# Nanobody mutations against a bacterial YokE-like PH domain-containing protein

The target is a bacterial YokE-like PH domain-containing protein.

Target sequence: MKTLEAIQAEIKALGDVDLFGTKKEVNCLPEIMKDSEHILYLTSGLMDGTTWLIVCTEERIILLDKGMFFGMKQTEMSLDKINSISYNKGLLLGSIEIWHGGARMIIENCTKESVKPFVDAVNNAIENRKTRSSEANVQKAVQNGSSTIDIADQLERLISMVEKGFLSQEEFETQKQKLLNS

Starting nanobody, numbered sequentially along the chain: QLQLVESGGGLVQPGGSLRLSCEASGFTFSSNTMGWYRQAPGKQRELVAFILSYGKAAYADSVKGRFTISRDNAKNTVYLQMNSLRPEDTAIYYCAKTEEEGSDEPGEENAYWGKGTPVTVSS

Backbone model:
């Protein structure tokens, strides 16, 4: 389990980050993050009328909203299931758009300086996972003497094709649904 | 009547500080984005900072780290604390509100301005 001190050191190393209204959520990260996970980038933003902390790690995006009433809302998105991520910049603020499992999530009112680094961190983390996944699939195929394609591999290929510009997001959604439902 | 009344401007030396205030009336202050614009002689009016209805602030690059915007919803007042002032900060400073309620980033087309308060930074 990570300590709060370790978490704060990781955040400080990122420089000037947008943590508006998320001190309570940052304090919950030690209980939520695995020992092997690191904060690649993080920001705060408005989603569903409240302020959320959004954290990118090597494995997932963690979203936290510790409200004034009871408990904390925690959601996560596995990097493997992110279809695309993008940002927009306004005059002084920006937004982040995530397509995940066929749904769209928009995080608004981030500082404009934070949106590009966050999106870059997510894209880099996705690329790193694809490299590790591709190496594991090749090793498995070599050991078995055959080529086996499963749904996870096909989804990774589709994500890669979207990222490389070979498929549109709409084409990706169509192919994804065919793989999942048929 | 809708009113935005700025105060706190004046003459100050480089490196000095000023605190601007803007008292608002005639609308639901706590539901609007509030901000500060400035206009130097011969230049276009530019956004300096704004603060959303729920308290999140944003700043132009030229003032980040030196200026702090804040609001007191109980007093219907928005403030601009200006530190480490430079000659290029010389301008008339205008308090602004968005035309619409909510948390929208302000723009010149959707803002209402007060009469302004002059700030001069000079030796």
């Amino acid at each position: 389990m990570k300590t709060l001190e370790a978490i704060q050191a990781e955040i400080k190393a990122l420089g000037d980050v947008d943590l508006f209204g998320t001190k309570k959520e940052v304090n919950c990260l030690p209980e939520i993050m695995k020992d092997s996970e690191h904060i690649l980038y993080l920001t705060s933003g408005l989603m569903d009328g409240t302020t959320w902390l959004i954290v990118c790690t090597e494995e997932r995006i963690i979203l936290l909203d510790k409200g004034m009433f009871f408990g904390m809302k925690q959601t996560e998105m596995s990097l493997d299931k992110i279809n695309s991520i993008s940002y927009n910049k306004g005059l002084l603020l920006g937004s982040i758009e995530i397509w995940h499992g066929g749904a769209r999530m928009i995080i608004e009112n981030c500082t404009k300086e934070s949106v590009k680094p966050f999106v870059d961190a997510v894209n880099n983390a996705i690329e790193n996972r694809k490299t590790r996944s591709s190496e594991a699939n090749v090793q498995k195929a070599v050991q078995n003497g055959s080529s086996t394609i499963d749904i996870a591999d096909q989804l990774e290929r589709l994500i890669s094709m979207v990222e490389k510009g070979f498929l549109s997001q709409e084409e990706f959604e169509t192919q994804k649904q065919k793989l999942l439902n048929s | 009547q809708l009113q935005l009344v700025e105060s706190g401007g004046g003459l100050v030396q480089p490196g000095g500080s000023l605190r601007l205030s803007c008292e608002a009336s005639g609308f639901t202050f706590s539901s609007n984005t509030m901000g500060w614009y400035r206009q130097a002689p011969g230049k276009q009016r530019e956004l300096v900072a704004f603060i959303l209805s729920y308290g999140k602030a944003a700043y132009a690059d030229s003032v980040k780290g030196r200026f702090t915007i804040s609001r007191d919803n109980a007093k219907n007042t928005v403030y601009l604390q200006m530190n480490s002032l430079r000659p290029e900060d010389t301008a008339i400073y205008y308090c602004a509100k968005t035309e619409e309620e909510g948390s929208d980033e302000p723009g010149e087309e959707n803002a209402y301005w007060g009469k302004g308060t002059p700030v001069t930074v000079s030796s």

All structures and binding outcomes here are computational predictions, and none comes from an assay.

## Mutant 1: Leu52Met, Tyr54Asn, Lys56Arg

With methionine in place of Leu52, asparagine in place of Tyr54 and arginine in place of Lys56, the binder is predicted to be far looser than the starting design, our initial reference.

All three sit in CDR2. In the reference, Leu52 rests against target Asn109, while Tyr54 hydrogen-bonds to that residue and contacts target Phe20. Lys56 forms a salt bridge with target Asp18, lies against Phe20 and hydrogen-bonds to the Asn109 backbone. The mutant has no reliable modelled pose, and the loss can't be assigned to any one mutation.

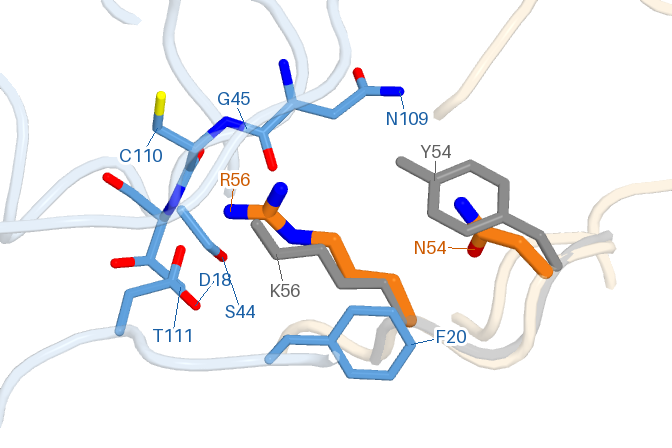
Lys56Arg and Tyr54Asn laid onto the reference pose, with old side chains gray, new ones orange, and target residues including Asp18, Phe20 and Asn109 blue. Throughout, dashed lines are the polar contacts of just the one model drawn; the text follows the consensus of the predictions, so the two can differ.

## Mutant 2: Leu52Met, Tyr54Asp

For methionine in place of Leu52 and aspartate in place of Tyr54, we'd expect binding to be much weaker than the reference's. Lys56 is intact, yet the binder still can't be placed with confidence. Swapping an aromatic ring for a short acid beside target Phe20 plausibly hurts, though methionine may contribute too.

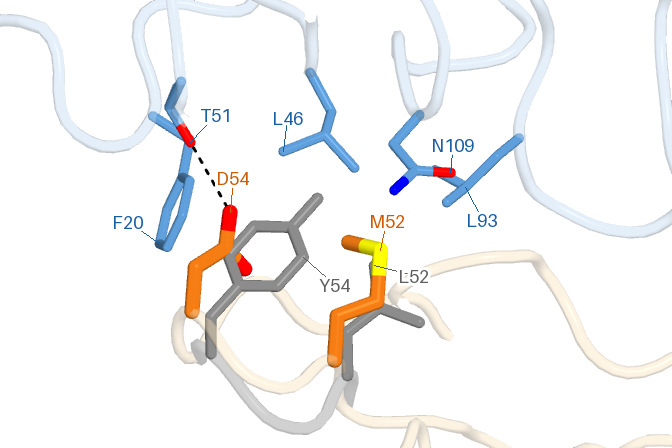
Tyr54Asp and Leu52Met near target Phe20, Leu46, Leu93 and Asn109.

## Mutant 3: Lys56Thr

Given threonine in place of Lys56, the binder is predicted to bind far less readily. No dependable pose emerges, and here a single mutation is responsible. Threonine is uncharged and probably too short to link target Asp18, Phe20 and the Asn109 backbone as lysine does.

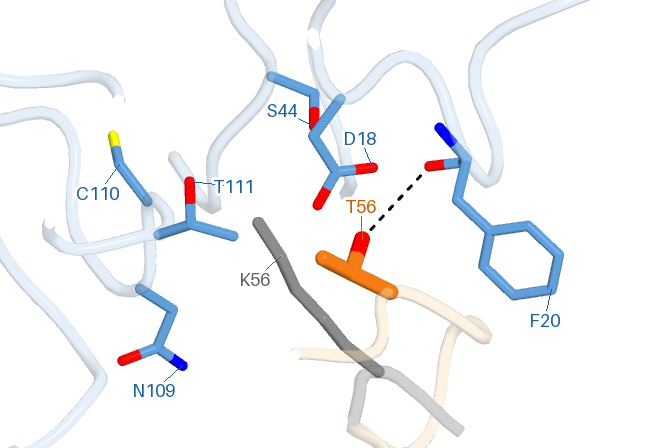
Lys56Thr with target Asp18, Phe20 and Asn109.

## Mutant 4: Glu99Arg

The binder with arginine in place of Glu99 is computed to be comparable to the reference. Neither side chain at this CDR3 position keeps a stable contact with the target, which may be why reversing the charge matters so little. The reference stays unchanged.

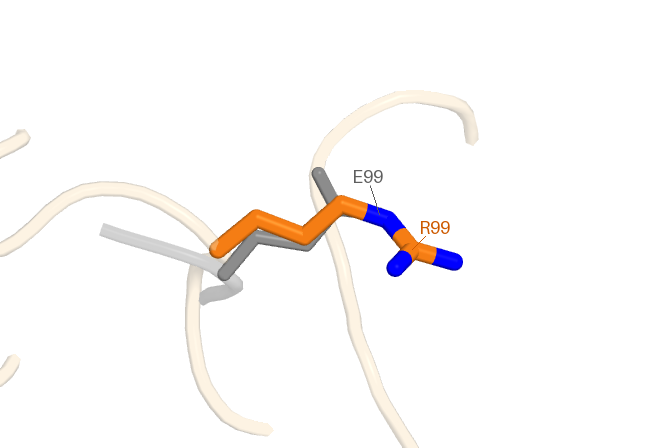
Glu99Arg, with no target residue close enough to draw.

## Mutant 5: Leu52Ser, Tyr54His, Glu105Ile

Introducing serine in place of Leu52, histidine in place of Tyr54 and isoleucine in place of Glu105 sharply lowers predicted affinity.

In the reference, Glu105 in CDR3 hydrogen-bonds to the backbone of target Leu91, Leu92 and Leu93. An isoleucine side chain can't make such bonds, and the other two mutations shrink the side chains facing target Asn109 and Phe20. Any of these could matter, since the mutant's pose is unresolved.

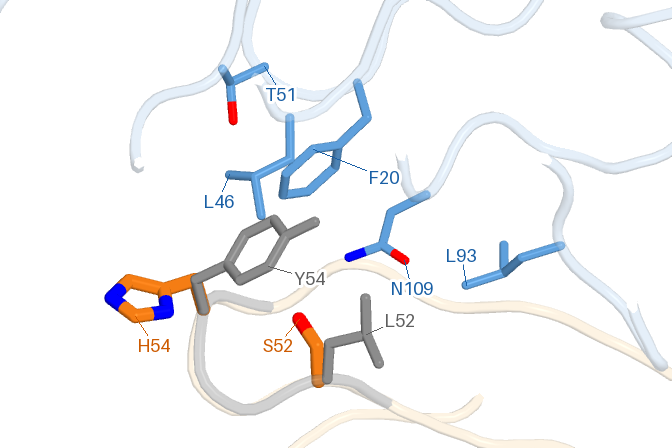
Tyr54His and Leu52Ser overlaid on the reference pose, near target Phe20, Leu93 and Asn109.

## Mutant 6: Lys56Tyr

Once tyrosine is introduced in place of Lys56, the nanobody becomes a far weaker predicted binder, with no trustworthy pose. Tyrosine offers plenty of surface for target Phe20 but no positive charge for Asp18. Together with the threonine result, this suggests that bulk can't substitute for lysine's charged tip.

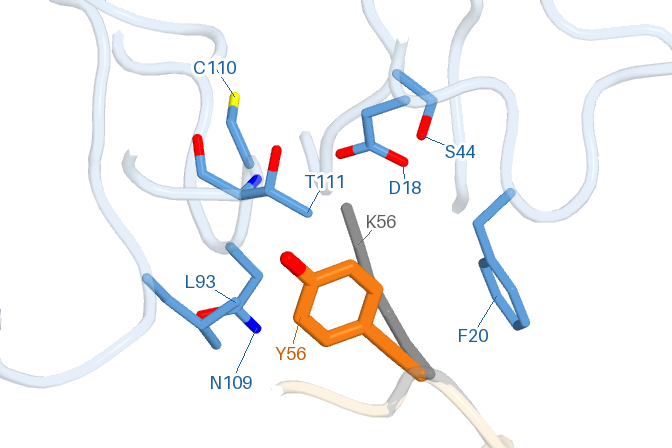
Lys56Tyr overlaid on the reference pose, with target Asp18, Phe20 and Asn109.

## Mutant 7: Pro106Leu, Gly107Thr

With leucine in place of Pro106 and threonine in place of Gly107, the binder is predicted to be tighter than the reference.

Leu106 only grazes target Leu91, just as proline does. Thr107, however, settles against Leu91, where glycine has no lasting contact. That added packing may explain the gain, although replacing proline and glycine also changes which shapes CDR3 can adopt. Both mutations carry forward into the new reference.

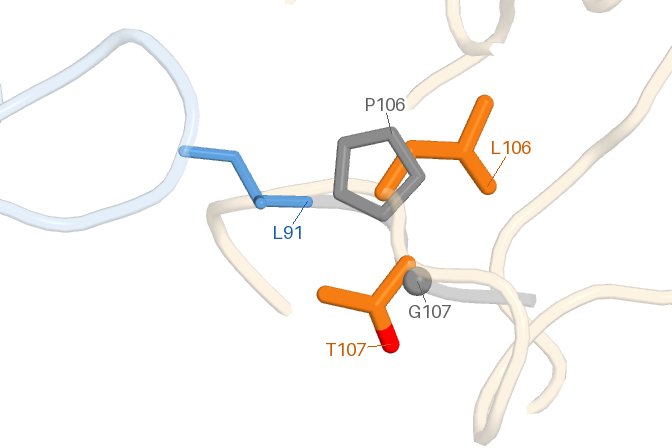
Pro106Leu and Gly107Thr beside target Leu91.

## Mutant 8: Tyr54Asn, Glu105Gly

For asparagine in place of Tyr54 and glycine in place of Glu105, we'd expect weaker binding than the new reference's.

In that reference, Tyr54 also reaches target Leu46. Asn54 keeps the contact with target Phe20 but loses Leu46 and the Asn109 hydrogen bond. Gly105 gives up glutamate's packing and backbone hydrogen bonds along target Gly90 to Leu93. Binder Ser103 picks up a contact with target Gly94, apparently too little to compensate.

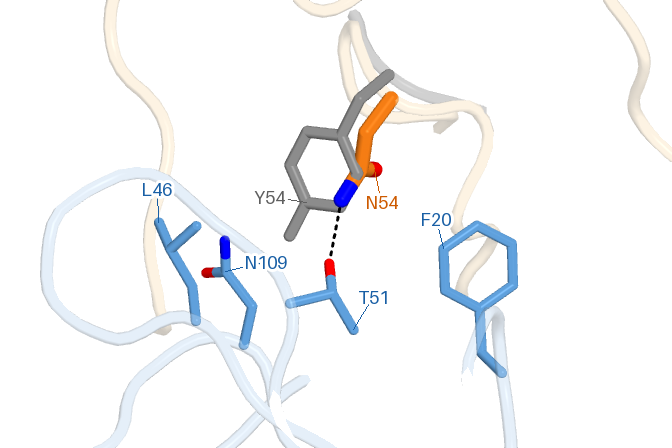
Tyr54Asn with target Phe20, Leu46, Thr51 and Asn109.

## Mutant 9: Tyr54Val, Gly55Glu

Carrying valine in place of Tyr54 and glutamate in place of Gly55, the binder is expected to bind less readily. Val54 merely brushes target Phe20 and loses tyrosine's contacts with Leu46 and Asn109. Position 55 only skims Phe20 before and after, so the missing ring is the likelier cause, though it isn't tested separately.

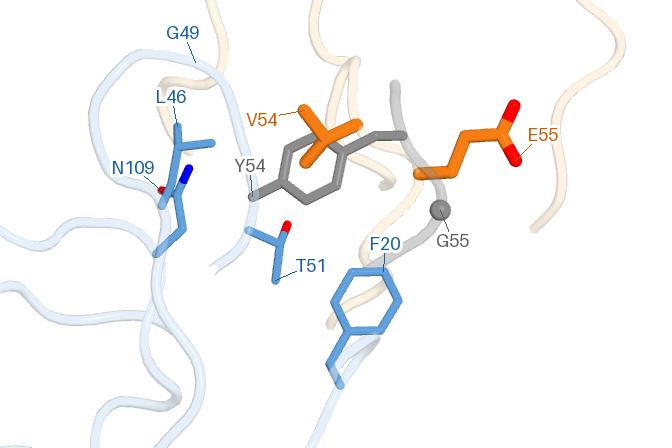
Tyr54Val and Gly55Glu near target Phe20, Leu46 and Asn109.

## Mutant 10: Phe50Trp

The binder with tryptophan in place of Phe50 is a much weaker predicted hit than the reference. Phe50, in CDR2, sits against target Leu92 and Leu93, a good hydrophobic match. Tryptophan leaves the binder without a convincing pose, perhaps because its larger ring doesn't fit that space.

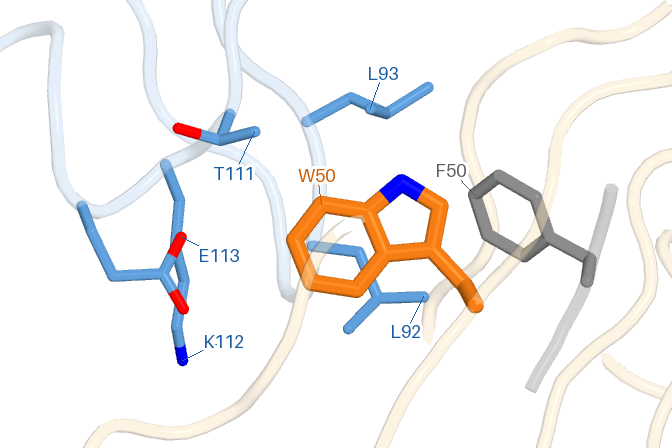
Phe50Trp with target Leu92, Leu93 and Thr111.

## Mutant 11: Lys56Arg, Ala58Tyr

Introducing arginine in place of Lys56 and tyrosine in place of Ala58 greatly lowers computed affinity. Ala58, also in CDR2, tucks its methyl group against target Leu92, where tyrosine may be too large. Arginine preserves the charge facing target Asp18 but changes the hydrogen-bonding geometry. The pose is uncertain, and either mutation could be responsible.

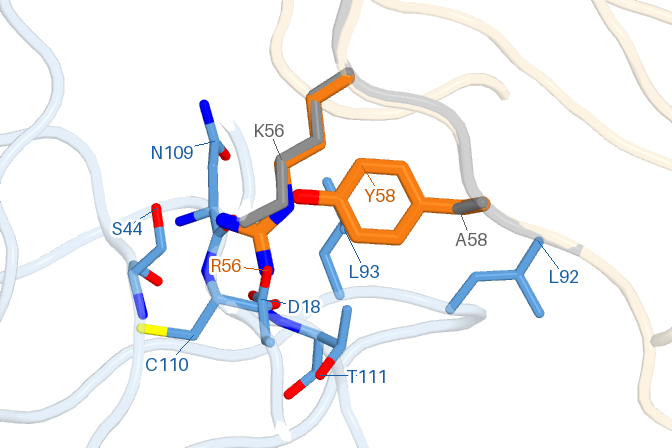
Lys56Arg and Ala58Tyr overlaid on the reference pose, with target Asp18, Leu92, Leu93 and Asn109.

## Mutant 12: Tyr54Leu, Ala58Trp

Once leucine goes in place of Tyr54 and tryptophan in place of Ala58, predicted binding becomes far weaker. Leucine can't supply tyrosine's hydrogen bond to target Asn109, and tryptophan could crowd target Leu92. The complex can't be modelled reliably, so both explanations remain inferences.

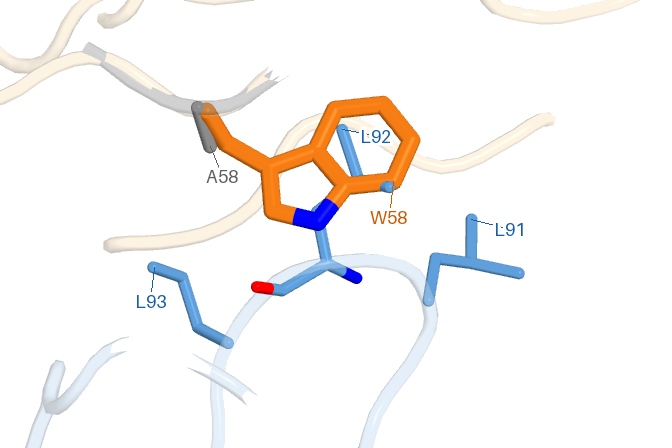
Ala58Trp overlaid on the reference pose, beside target Leu91, Leu92 and Leu93.

## Mutant 13: Tyr54Leu, Glu105Lys

With leucine in place of Tyr54 and lysine in place of Glu105, the binder is predicted to be far looser than the reference and has no clear pose. Glutamate can accept hydrogen bonds from backbone NH groups around target Leu91 and Leu92, whereas lysine's side chain is a donor. That mismatch probably adds to the cost of removing tyrosine.

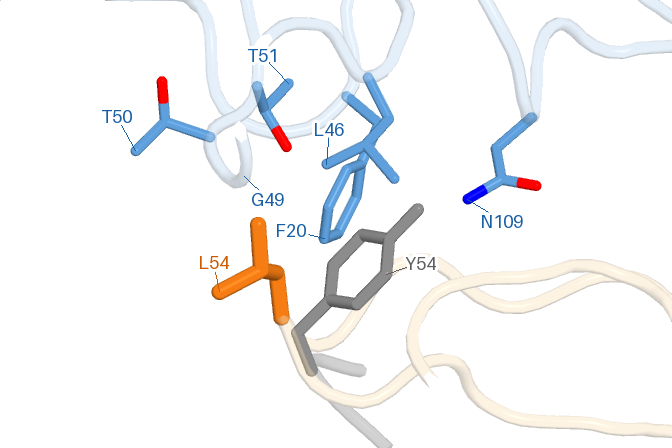
Tyr54Leu near target Phe20, Leu46 and Asn109.

## Mutant 14: Leu52Asp

For aspartate in place of Leu52, we'd expect binding to be much weaker than the reference's. Leu52 lies against target Leu93 and Asn109, and the mutant finds no credible pose. Aspartate likely removes hydrophobic packing while putting a charge where water has limited access.

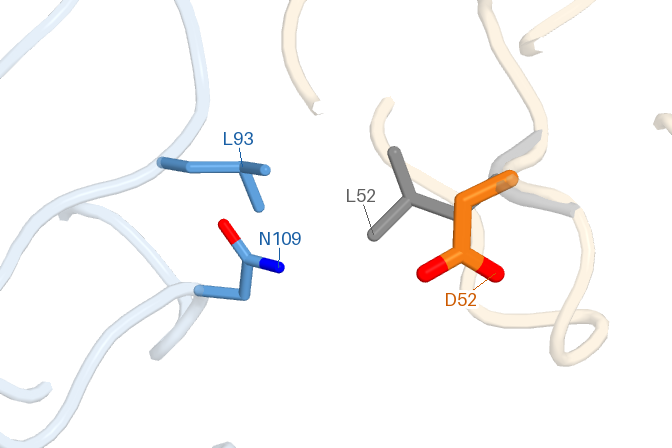
Leu52Asp overlaid on the reference pose, with target Leu93 and Asn109.

## Mutant 15: Tyr54Asn, Glu99Arg, Asp104Val

Given asparagine in place of Tyr54, arginine in place of Glu99 and valine in place of Asp104, the binder is predicted to bind more readily.

The contacts don't explain this. Asn54 retains target Phe20 but loses Leu46 and the Asn109 hydrogen bond, while positions 99 and 104 have no persistent target contact before or after. A less negative CDR3 might alter loop shape or long-range electrostatics. All three mutations carry forward into the new reference.

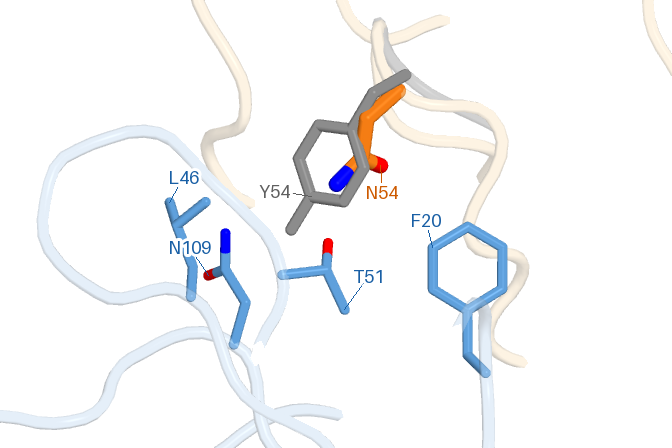
Tyr54Asn beside target Phe20, Leu46, Thr51 and Asn109.

## Mutant 16: Phe50Ile, Ala58Ile

The binder with isoleucine in place of both Phe50 and Ala58 is computed to be a far weaker hit than the reference.

Ile50 keeps target Leu92 but loses Leu93, which Ile58 now reaches in addition to Leu92. In the binder's framework, Leu47 loses target Leu91, Lys64 loses its salt bridge with target Glu113, and Asp61 is no longer near that glutamate's like charge. These wider changes suggest that the binder shifts, so preserving hydrophobicity without shape seems insufficient.

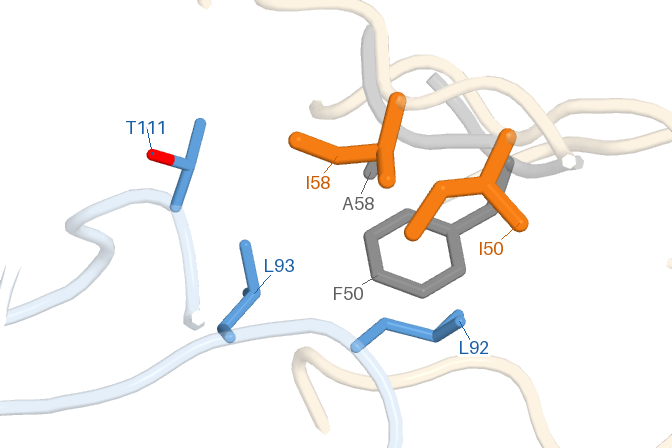
Ala58Ile and Phe50Ile with target Leu92, Leu93 and Thr111.

## Mutant 17: Asn54Tyr

Introducing tyrosine in place of Asn54 raises predicted affinity, and this mutant becomes the reference. Tyr54 keeps the contact with target Phe20 and restores the hydrogen bond to Asn109. That apparently outweighs losing binder Ser103's backbone hydrogen bond to target Asn109 and binder Thr107's contact with target Leu91.

This isolates the preference for tyrosine over asparagine. It also suggests that mutant 15 improves through its CDR3 mutations, despite Asn54.

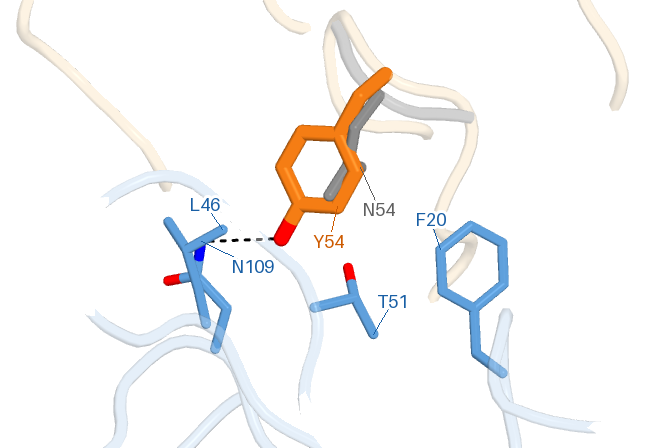
Asn54Tyr with target Phe20, Leu46, Thr51 and Asn109.

## The resulting design and what the target favors

Mutant 17 is the best design overall, with a confidently modelled interface and far better predicted binding than the start. It carries arginine in place of Glu99, valine in place of Asp104, leucine in place of Pro106 and threonine in place of Gly107.

Final sequence: QLQLVESGGGLVQPGGSLRLSCEASGFTFSSNTMGWYRQAPGKQRELVAFILSYGKAAYADSVKGRFTISRDNAKNTVYLQMNSLRPEDTAIYYCAKTREEGSVELTEENAYWGKGTPVTVSS

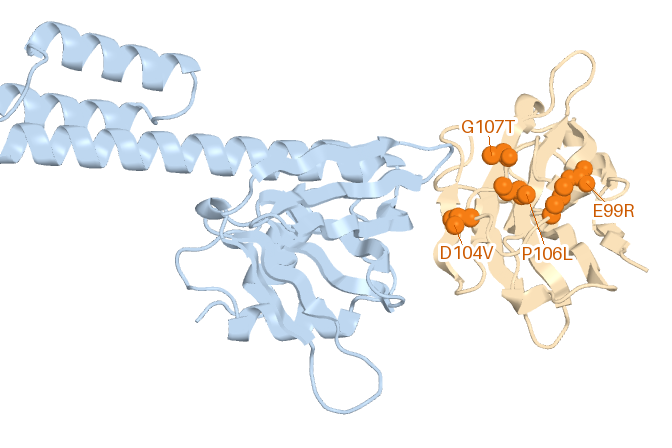
The final complex, with the target pale blue, the binder pale orange and side chains that differ from the start as orange spheres.

The predictions favor closely fitted hydrophobic side chains against target Leu91, Leu92 and Leu93, supplied by binder Leu47, Phe50, Leu52 and the small Ala58. The backbone of that stretch appears to suit a hydrogen-bond acceptor such as binder Glu105, although that residue is never mutated alone. Around target Asp18, Phe20 and Asn109, they favor Lys56 for its reach and positive charge, and Tyr54 for its ring and hydrogen bond.

The room for improvement appears to lie in CDR3 around Glu105, where Leu106 with Thr107 and Arg99 with Val104 are favored as pairs. None has a steady target contact in the final model, so their benefit may be indirect.

Single mutations argue against tryptophan at binder position 50, aspartate at 52, asparagine at 54, and threonine or tyrosine at 56. With less certainty, because the evidence comes from combined mutations, the predictions also favor avoiding bulky residues at 58 and leaving Glu105 in place.